# Nanobody mutations at the surface of a TonB domain

The target is a TonB C-terminal domain-containing protein from Zoogloea sp.

Target sequence: MPVFPVEALTRLPTLLTEIAPDEWPSLPGAPSGRFRIEADIGPDGRVMHVNLLCEQEMREVAAAYAGTIMGWRFTPAEILGHQVSSRIHIEFEIGSPESEGFTATPVPLQAPPRQ

Starting nanobody, numbered sequentially rather than by an antibody scheme: QVQLVESGGALVQPGGSLRLSCAASGFTVSIAIMRWYRQAPGKEREWVAGIQAGGGRKSYEDSVEGRFTISRDDARNTVYLQMNSLKPEDTAVYYCAAINVNSEGTLRNYWGQGTQVTVSS

Predicted complex (target, then binder):
Amino acid sequence: MPVFPVEALTRLPTLLTEIAPDEWPSLPGAPSGRFRIEADIGPDGRVMHVNLLCEQEMREVAAAYAGTIMGWRFTPAEILGHQVSSRIHIEFEIGSPESEGFTATPVPLQAPPRQ
Amino acid sequence: QVQLVESGGALVQPGGSLRLSCAASGFTVSIAIMRWYRQAPGKEREWVAGIQAGGGRKSYEDSVEGRFTISRDDARNTVYLQMNSLKPEDTAVYYCAAINVNSEGTLRNYWGQGTQVTVSS
Repeated sequence: MPVFPVEALTRLPTLLTEIAPDEWPSLPGAPSGRFRIEADIGPDGRVMHVNLLCEQEMREVAAAYAGTIMGWRFTPAEILGHQVSSRIHIEFEIGSPESEGFTATPVPLQAPPRQ
Repeated sequence: QVQLVESGGALVQPGGSLRLSCAASGFTVSIAIMRWYRQAPGKEREWVAGIQAGGGRKSYEDSVEGRFTISRDDARNTVYLQMNSLKPEDTAVYYCAAINVNSEGTLRNYWGQGTQVTVSS
């Protein structure tokens, strides 16, 4: 099954999952830094596969975050109205105090609990 | 280059109303998840409201539901937060955020610089 780069798409995937405030793992003492996770999004909007794109020192943090991302859902990408598999990158910055104004984690709060 | 600029923050009395604006450039607001967050002095930043891409499903934090309304004007590429029945507890810097897959295939969040809302007699 082909996985298309964004240049081939007529519609990009969009994230559907509402991120909960405590969804991200707590990793005390983890180094600050940036990493990317490469995700293949299926034609049903499911995350099929992820690769960690990070320096060795960030690998444990990136792996923990990838576990959460495997449960995410997207609208699928399209080529001329047809739903296809696509490849995106998800960018993270885990900051020190001087990175205020940038998320130390992906968006920290979610919609309220459903009743 | 993605940019979010908040405006409309002010000092208001309890029970008053304000409308915040978040003007976006570098992307179309209808294809992104748009959210409002707030941060009071000495507290962690908290989510307040969100509007999903496309059909625009809206969601709210419990303490503001029924008082705050998020909306989107696609023609002006702007997101709003209408705040009614304001309380001293709503005093905070309010931030607009966007989450979208950009034209380079990268999903990330973008933040504005914030606008101050103060609710005080």

All structures and binding changes here come from a model's assessment of each variant, not from measurement.

## 1. Position 106

What happens if the binder's CDR3 loses a methyl group, through T to S at position 106?

Prediction: The mutant scores below the starting design, which remains the current lead. Binder T106 rests against target E91, whereas the serine version cannot be placed reliably. Threonine's branched side chain may help keep this stretch extended beside the target's strand.

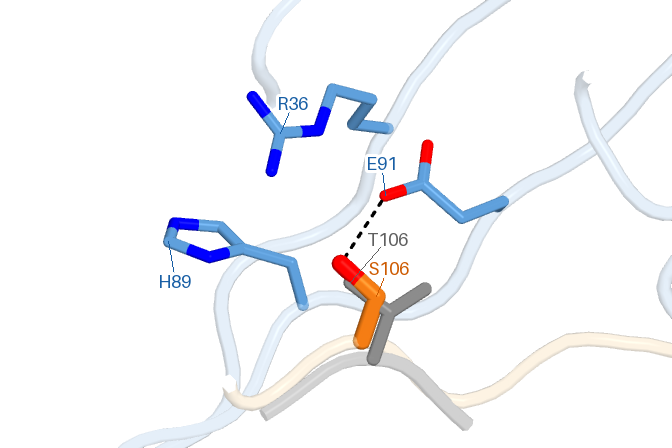
T to S at position 106 near target R36, H89 and E91, with the old side chain gray, the new one orange and target residues blue. In every panel, a dashed line is a polar contact in that particular model; the text counts only contacts that most of the models share.

## 2. Position 107

How does a shorter hydrophobic side chain fare next door, with L to V at position 107?

Prediction: The modelled interface deteriorates sharply, and the mutation is dropped. Binder L107 nestles against target W72, F74 and I90, while its backbone hydrogen bonds to those of target H89 and E91. The mutant has no dependable pose, but valine plausibly lacks the reach to fill this hydrophobic patch.

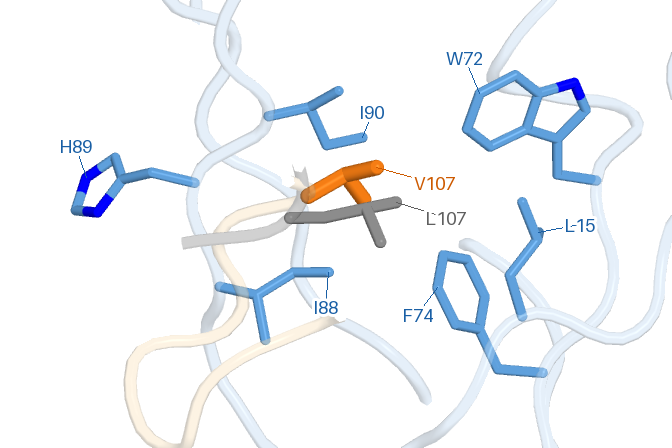
L to V at position 107, overlaid on the earlier pose, near target W72, F74 and I90.

## 3. Position 54

What does adding a side chain in CDR2 do, with G to V at position 54?

Prediction: The mutation is predicted to improve binding, and this mutant becomes the current lead. Glycine has no lasting contact, while valine lies against target L16, probably burying some nonpolar surface. The binder also shifts, bringing its framework residue Y95 onto target P112.

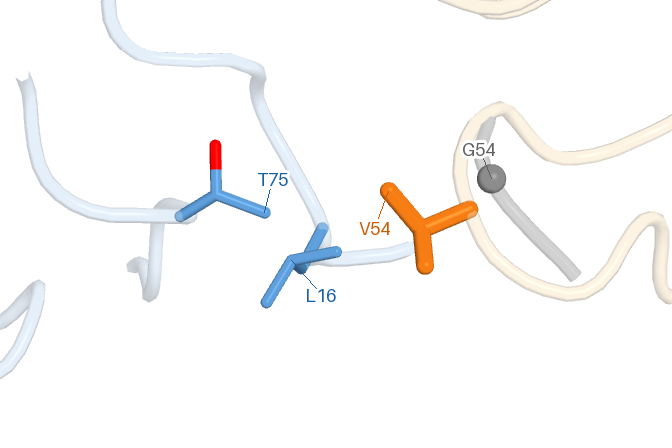
G to V at position 54 near target L16 and T75, with the old binder overlaid on the new pose.

## 4. Positions 52 and 109

What follows from pairing Q to T at position 52 with N to R at position 109?

Prediction: The effect is positive, and both mutations join V54 in the current lead. In CDR2, T52 leans on target E18 as glutamine does. In CDR3, N109 grazes target F102 through T105 and V107, whereas R109 brushes only F102.

As the pose moves, binder I33 gains target I19, binder Y95 leaves target P112, and binder L107 leaves target F74. The new seating may suit the target better, but neither mutation can be credited alone.

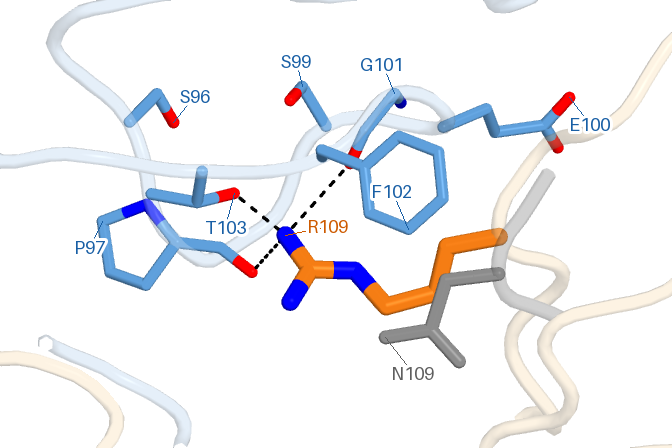
N to R at position 109 beside the target stretch that includes E100, F102 and T103.

## 5. Positions 33 and 103

How do two conservative mutations fare together, I to V at position 33 and S to N at position 103?

Prediction: The pair is predicted to impair binding and is not kept. In CDR1, I33 touches target L15 and I19, but valine reaches only L15. Either residue at CDR3 position 103 merely skims target V6 and L12. The pose shifts, and binder L107 loses its backbone hydrogen bond to target E91. Reduced hydrophobic contact may contribute, though the two mutations cannot be separated.

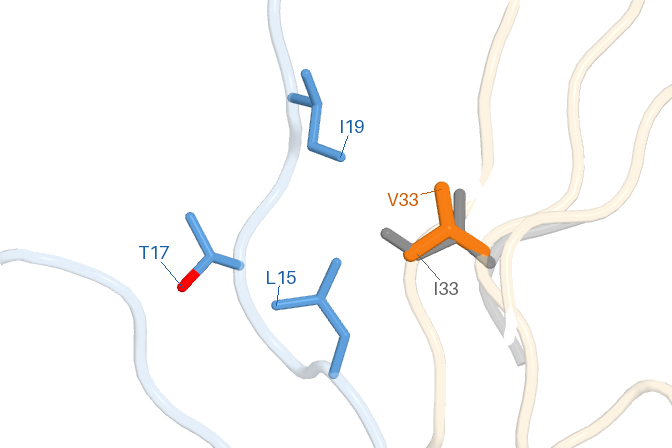
I to V at position 33 near target L15, T17 and I19.

## 6. Positions 104 and 106

What if CDR3 becomes more hydrophobic, with E to F at position 104 and T to L at position 106?

Prediction: This mutant scores far below the current lead, which stands. Beforehand, binder E104 hardly meets target V6, and binder T106 sits against target E91. Afterward, the binder's placement is uncertain. A preference for threonine at 106 would fit the serine result too, but the aromatic ring or lost charge at 104 could also be responsible.

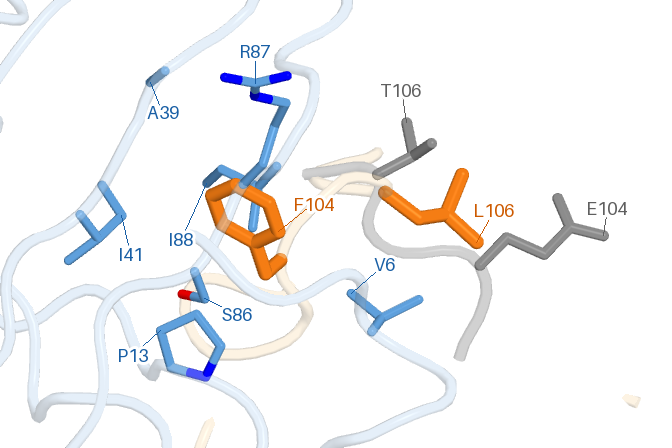
E to F at position 104 and T to L at position 106, overlaid on the earlier pose, near target V6, P13 and I88.

## 7. Position 102

What comes of trading an amide for a nonpolar group in CDR3, with N to V at position 102?

Prediction: The effect is strongly negative, so asparagine stays. Binder N102 only brushes target L12, and the mutant yields no trustworthy pose, so contacts do not explain the loss. Perhaps asparagine supports a turn in the loop that valine adopts less readily.

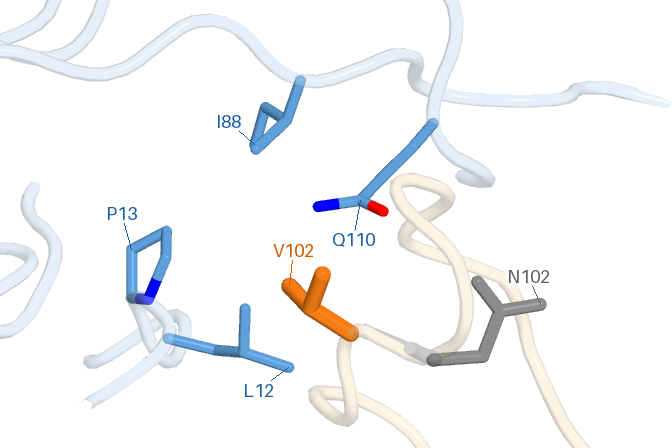
N to V at position 102 near target L12, P13 and I88.

## 8. Position 52

What does a positive charge do in CDR2, with T to R at position 52?

Prediction: The mutation is predicted to destabilize the complex, and T52 is retained. Like threonine, arginine lies against target E18, and it adds a salt bridge to that residue and a hydrogen bond to the backbone of target L16. These gains do not account for the outcome. The accompanying shift in pose, or the cost of confining a long charged side chain, may outweigh them.

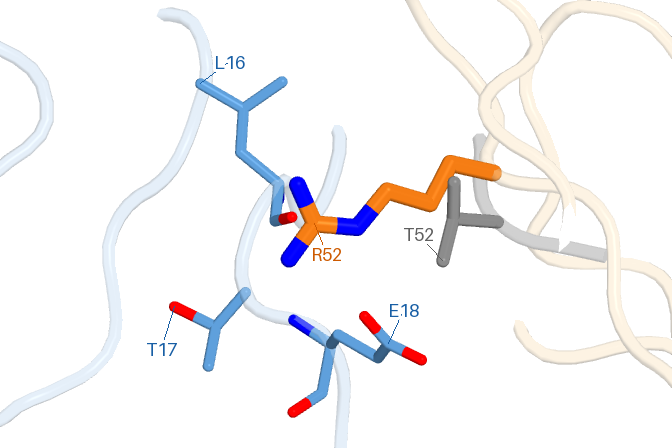
T to R at position 52 near target L16, T17 and E18.

## 9. Position 31

How does a small polar residue fare in CDR1, with I to S at position 31?

Prediction: Modelled binding is essentially unchanged, and the current lead keeps I31. Although the pose moves, both side chains make only glancing contact with target T14. This suggests that the isoleucine contributes little to the interface.

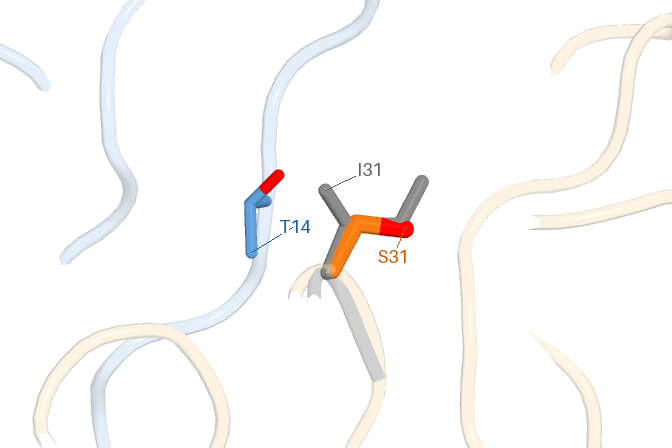
I to S at position 31 near target T14, with the old binder overlaid on the new pose.

## 10. Position 107

What happens with an aromatic side chain in CDR3, through L to Y at position 107?

Prediction: The mutation is predicted to impair binding severely and is set aside. In the current lead, L107 contacts target W72 and I90 and pairs its backbone with target H89 and E91. With tyrosine, no reliable arrangement emerges. Since the smaller valine also fares badly, the site appears selective for leucine's size and shape.

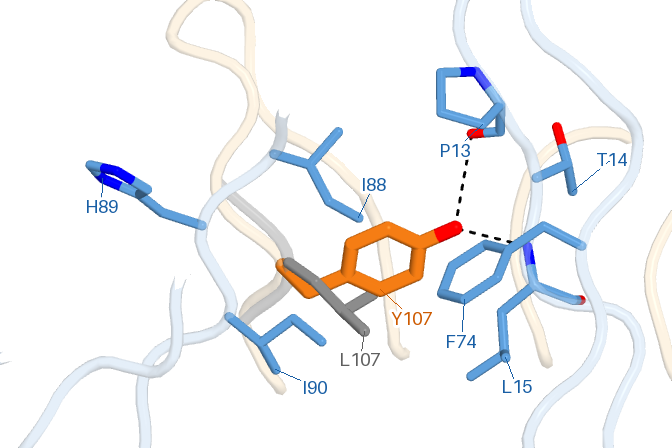
L to Y at position 107 near target L15, F74 and I90.

## 11. Position 109

And what about a ring farther along CDR3, with R to Y at position 109?

Prediction: The modelled interface deteriorates, so R109 remains. Arginine lightly touches target F102, while tyrosine settles against target T105 and P106 in a shifted pose. The closer contact does not explain the decline, though it may draw the binder away from a better seating.

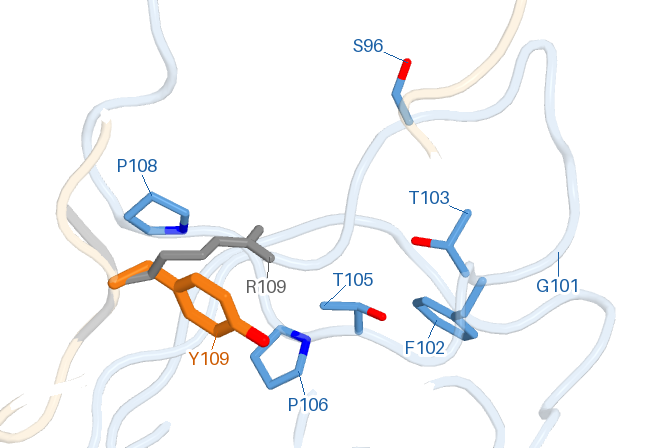
R to Y at position 109 near target F102, T105 and P106.

## 12. Positions 53 and 109

What changes when A to K at position 53 accompanies R to Y at position 109?

Prediction: The mutant scores far below the current lead, and neither mutation is kept. Binder A53, in CDR2, grazes target T14 and L15, and binder R109 grazes target F102. The double mutant cannot be positioned with confidence. Because tyrosine alone costs less, lysine probably adds to the damage, perhaps by bringing bulk and charge close to target L15.

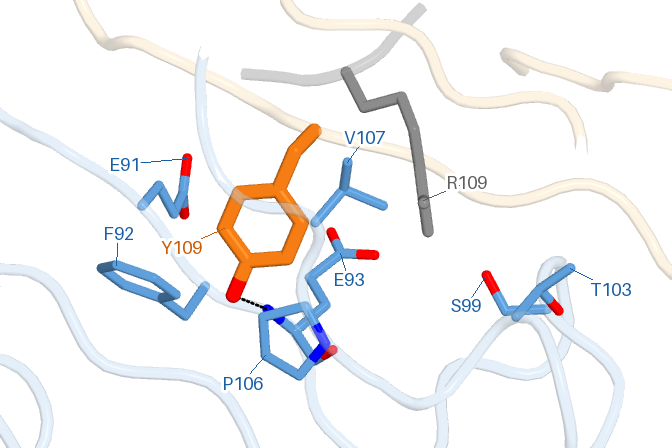
R to Y at position 109 in the double mutant, near target E91, F92 and P106.

## 13. Positions 107 and 109

How does CDR3 respond to L to F at position 107 together with R to P at position 109?

Prediction: The pair is predicted to destabilize the complex greatly, leaving the current lead in place. Binder L107 engages target W72, I90 and the strand backbone, while binder R109 skims target F102. The mutant offers no credible pose for comparison. Phenylalanine may fit poorly, as tyrosine seems to at 107, and proline may distort the backbone, but their shares are unknown.

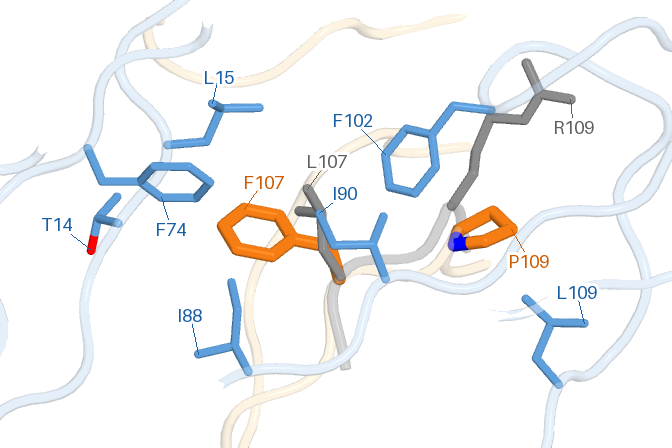
L to F at position 107 and R to P at position 109 near target F74, I90 and F102.

## 14. Position 101

What does a longer, flexible side chain do in CDR3, with V to M at position 101?

Prediction: The effect is negative, and valine stays. Binder V101 rests on target I88, and methionine extends this contact to target L12 and P13. In the shifted pose, binder T106 also gains target H89, and binder L107 gains target L15 and F74. The added contacts leave the decline unexplained, although compact, branched valine may hold the loop more firmly.

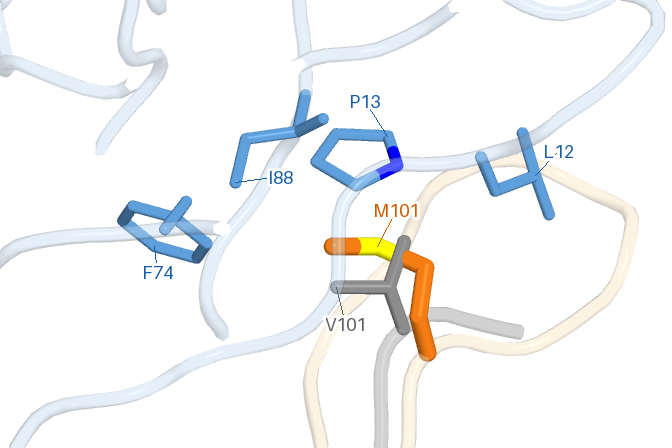
V to M at position 101 near target L12, P13, F74 and I88.

## 15. Position 108

What if CDR3 gives up a charge, through R to N at position 108?

Prediction: The modelled interface deteriorates drastically, so arginine is retained. Binder R108 lies along target E91 and forms a salt bridge with it, while the mutant has no well-defined placement. Asparagine is short and neutral, so losing that charge pair is a likely cause.

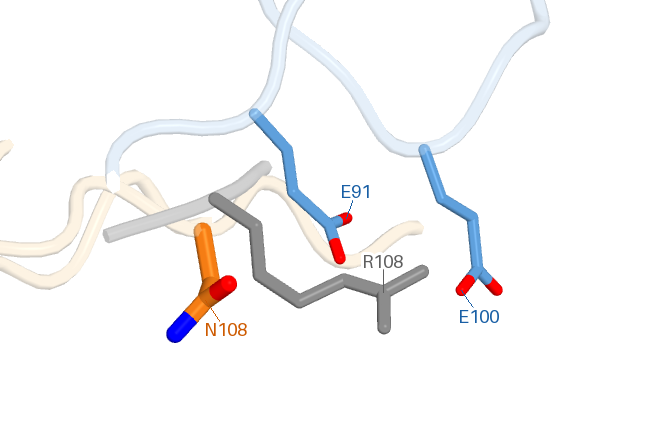
R to N at position 108, overlaid on the earlier pose, near target E91 and E100.

## 16. Position 100

What if CDR3 gains a charge, through N to R at position 100?

Prediction: The mutation is predicted to stabilize the complex and enters the current lead. Neither residue keeps a steady contact with the target. The pose shifts, with binder L107 gaining target L15 and losing its backbone hydrogen bond to target E91. The contacts give no clear explanation, and the benefit may arise indirectly through loop shape or overall charge.

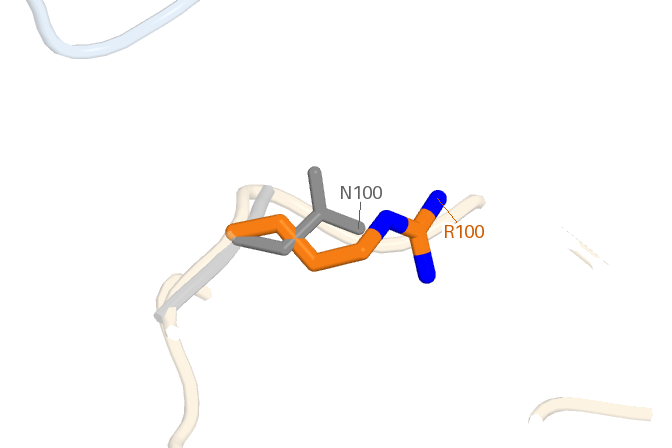
N to R at position 100, with no target residue close enough to be drawn.

## What this target wants from a binder

The best design is mutant 16, which scores far above the start and has a confidently predicted interface. It carries Q to T at position 52, G to V at position 54, N to R at position 100 and N to R at position 109.

Final sequence: QVQLVESGGALVQPGGSLRLSCAASGFTVSIAIMRWYRQAPGKEREWVAGITAVGGRKSYEDSVEGRFTISRDDARNTVYLQMNSLKPEDTAVYYCAAIRVNSEGTLRRYWGQGTQVTVSS

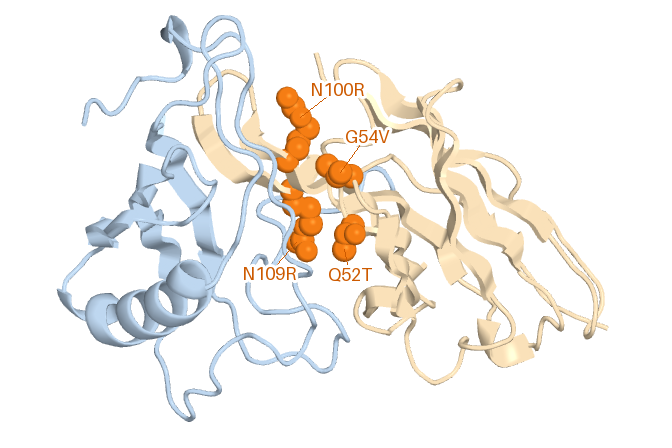
The final complex, with the target pale blue, the binder pale orange and side chains that differ from the start as orange spheres.

The predictions favor a CDR3 that pairs with the target's strand, with binder G105 and L107 hydrogen bonding to the backbone of target H89. They favor leucine at 107 against target L15, W72 and I90, arginine at 108 opposite target E91, and compact valine at 101 on target I88. Binder R100, N102 and T106 are also preferred, possibly for loop shape. At 109, arginine, which ends up against target F102, is preferred to tyrosine.

A second contact area lies along the target loop from L15 to I19. Here the predictions favor hydrophobic side chains, with binder I33 on target L15 and I19 and binder V54 on target L16. Target E18 is met by a salt bridge from binder R57, a hydrogen bond from binder S59 and the small side chain of binder T52.

The predictions argue against shortening or enlarging binder L107, replacing R108 with asparagine, putting valine at 102, or placing long positive side chains at 52 and probably 53. Extra contacts alone are a poor guide: binder R52, M101 and Y109 each add some, yet each is predicted to weaken binding.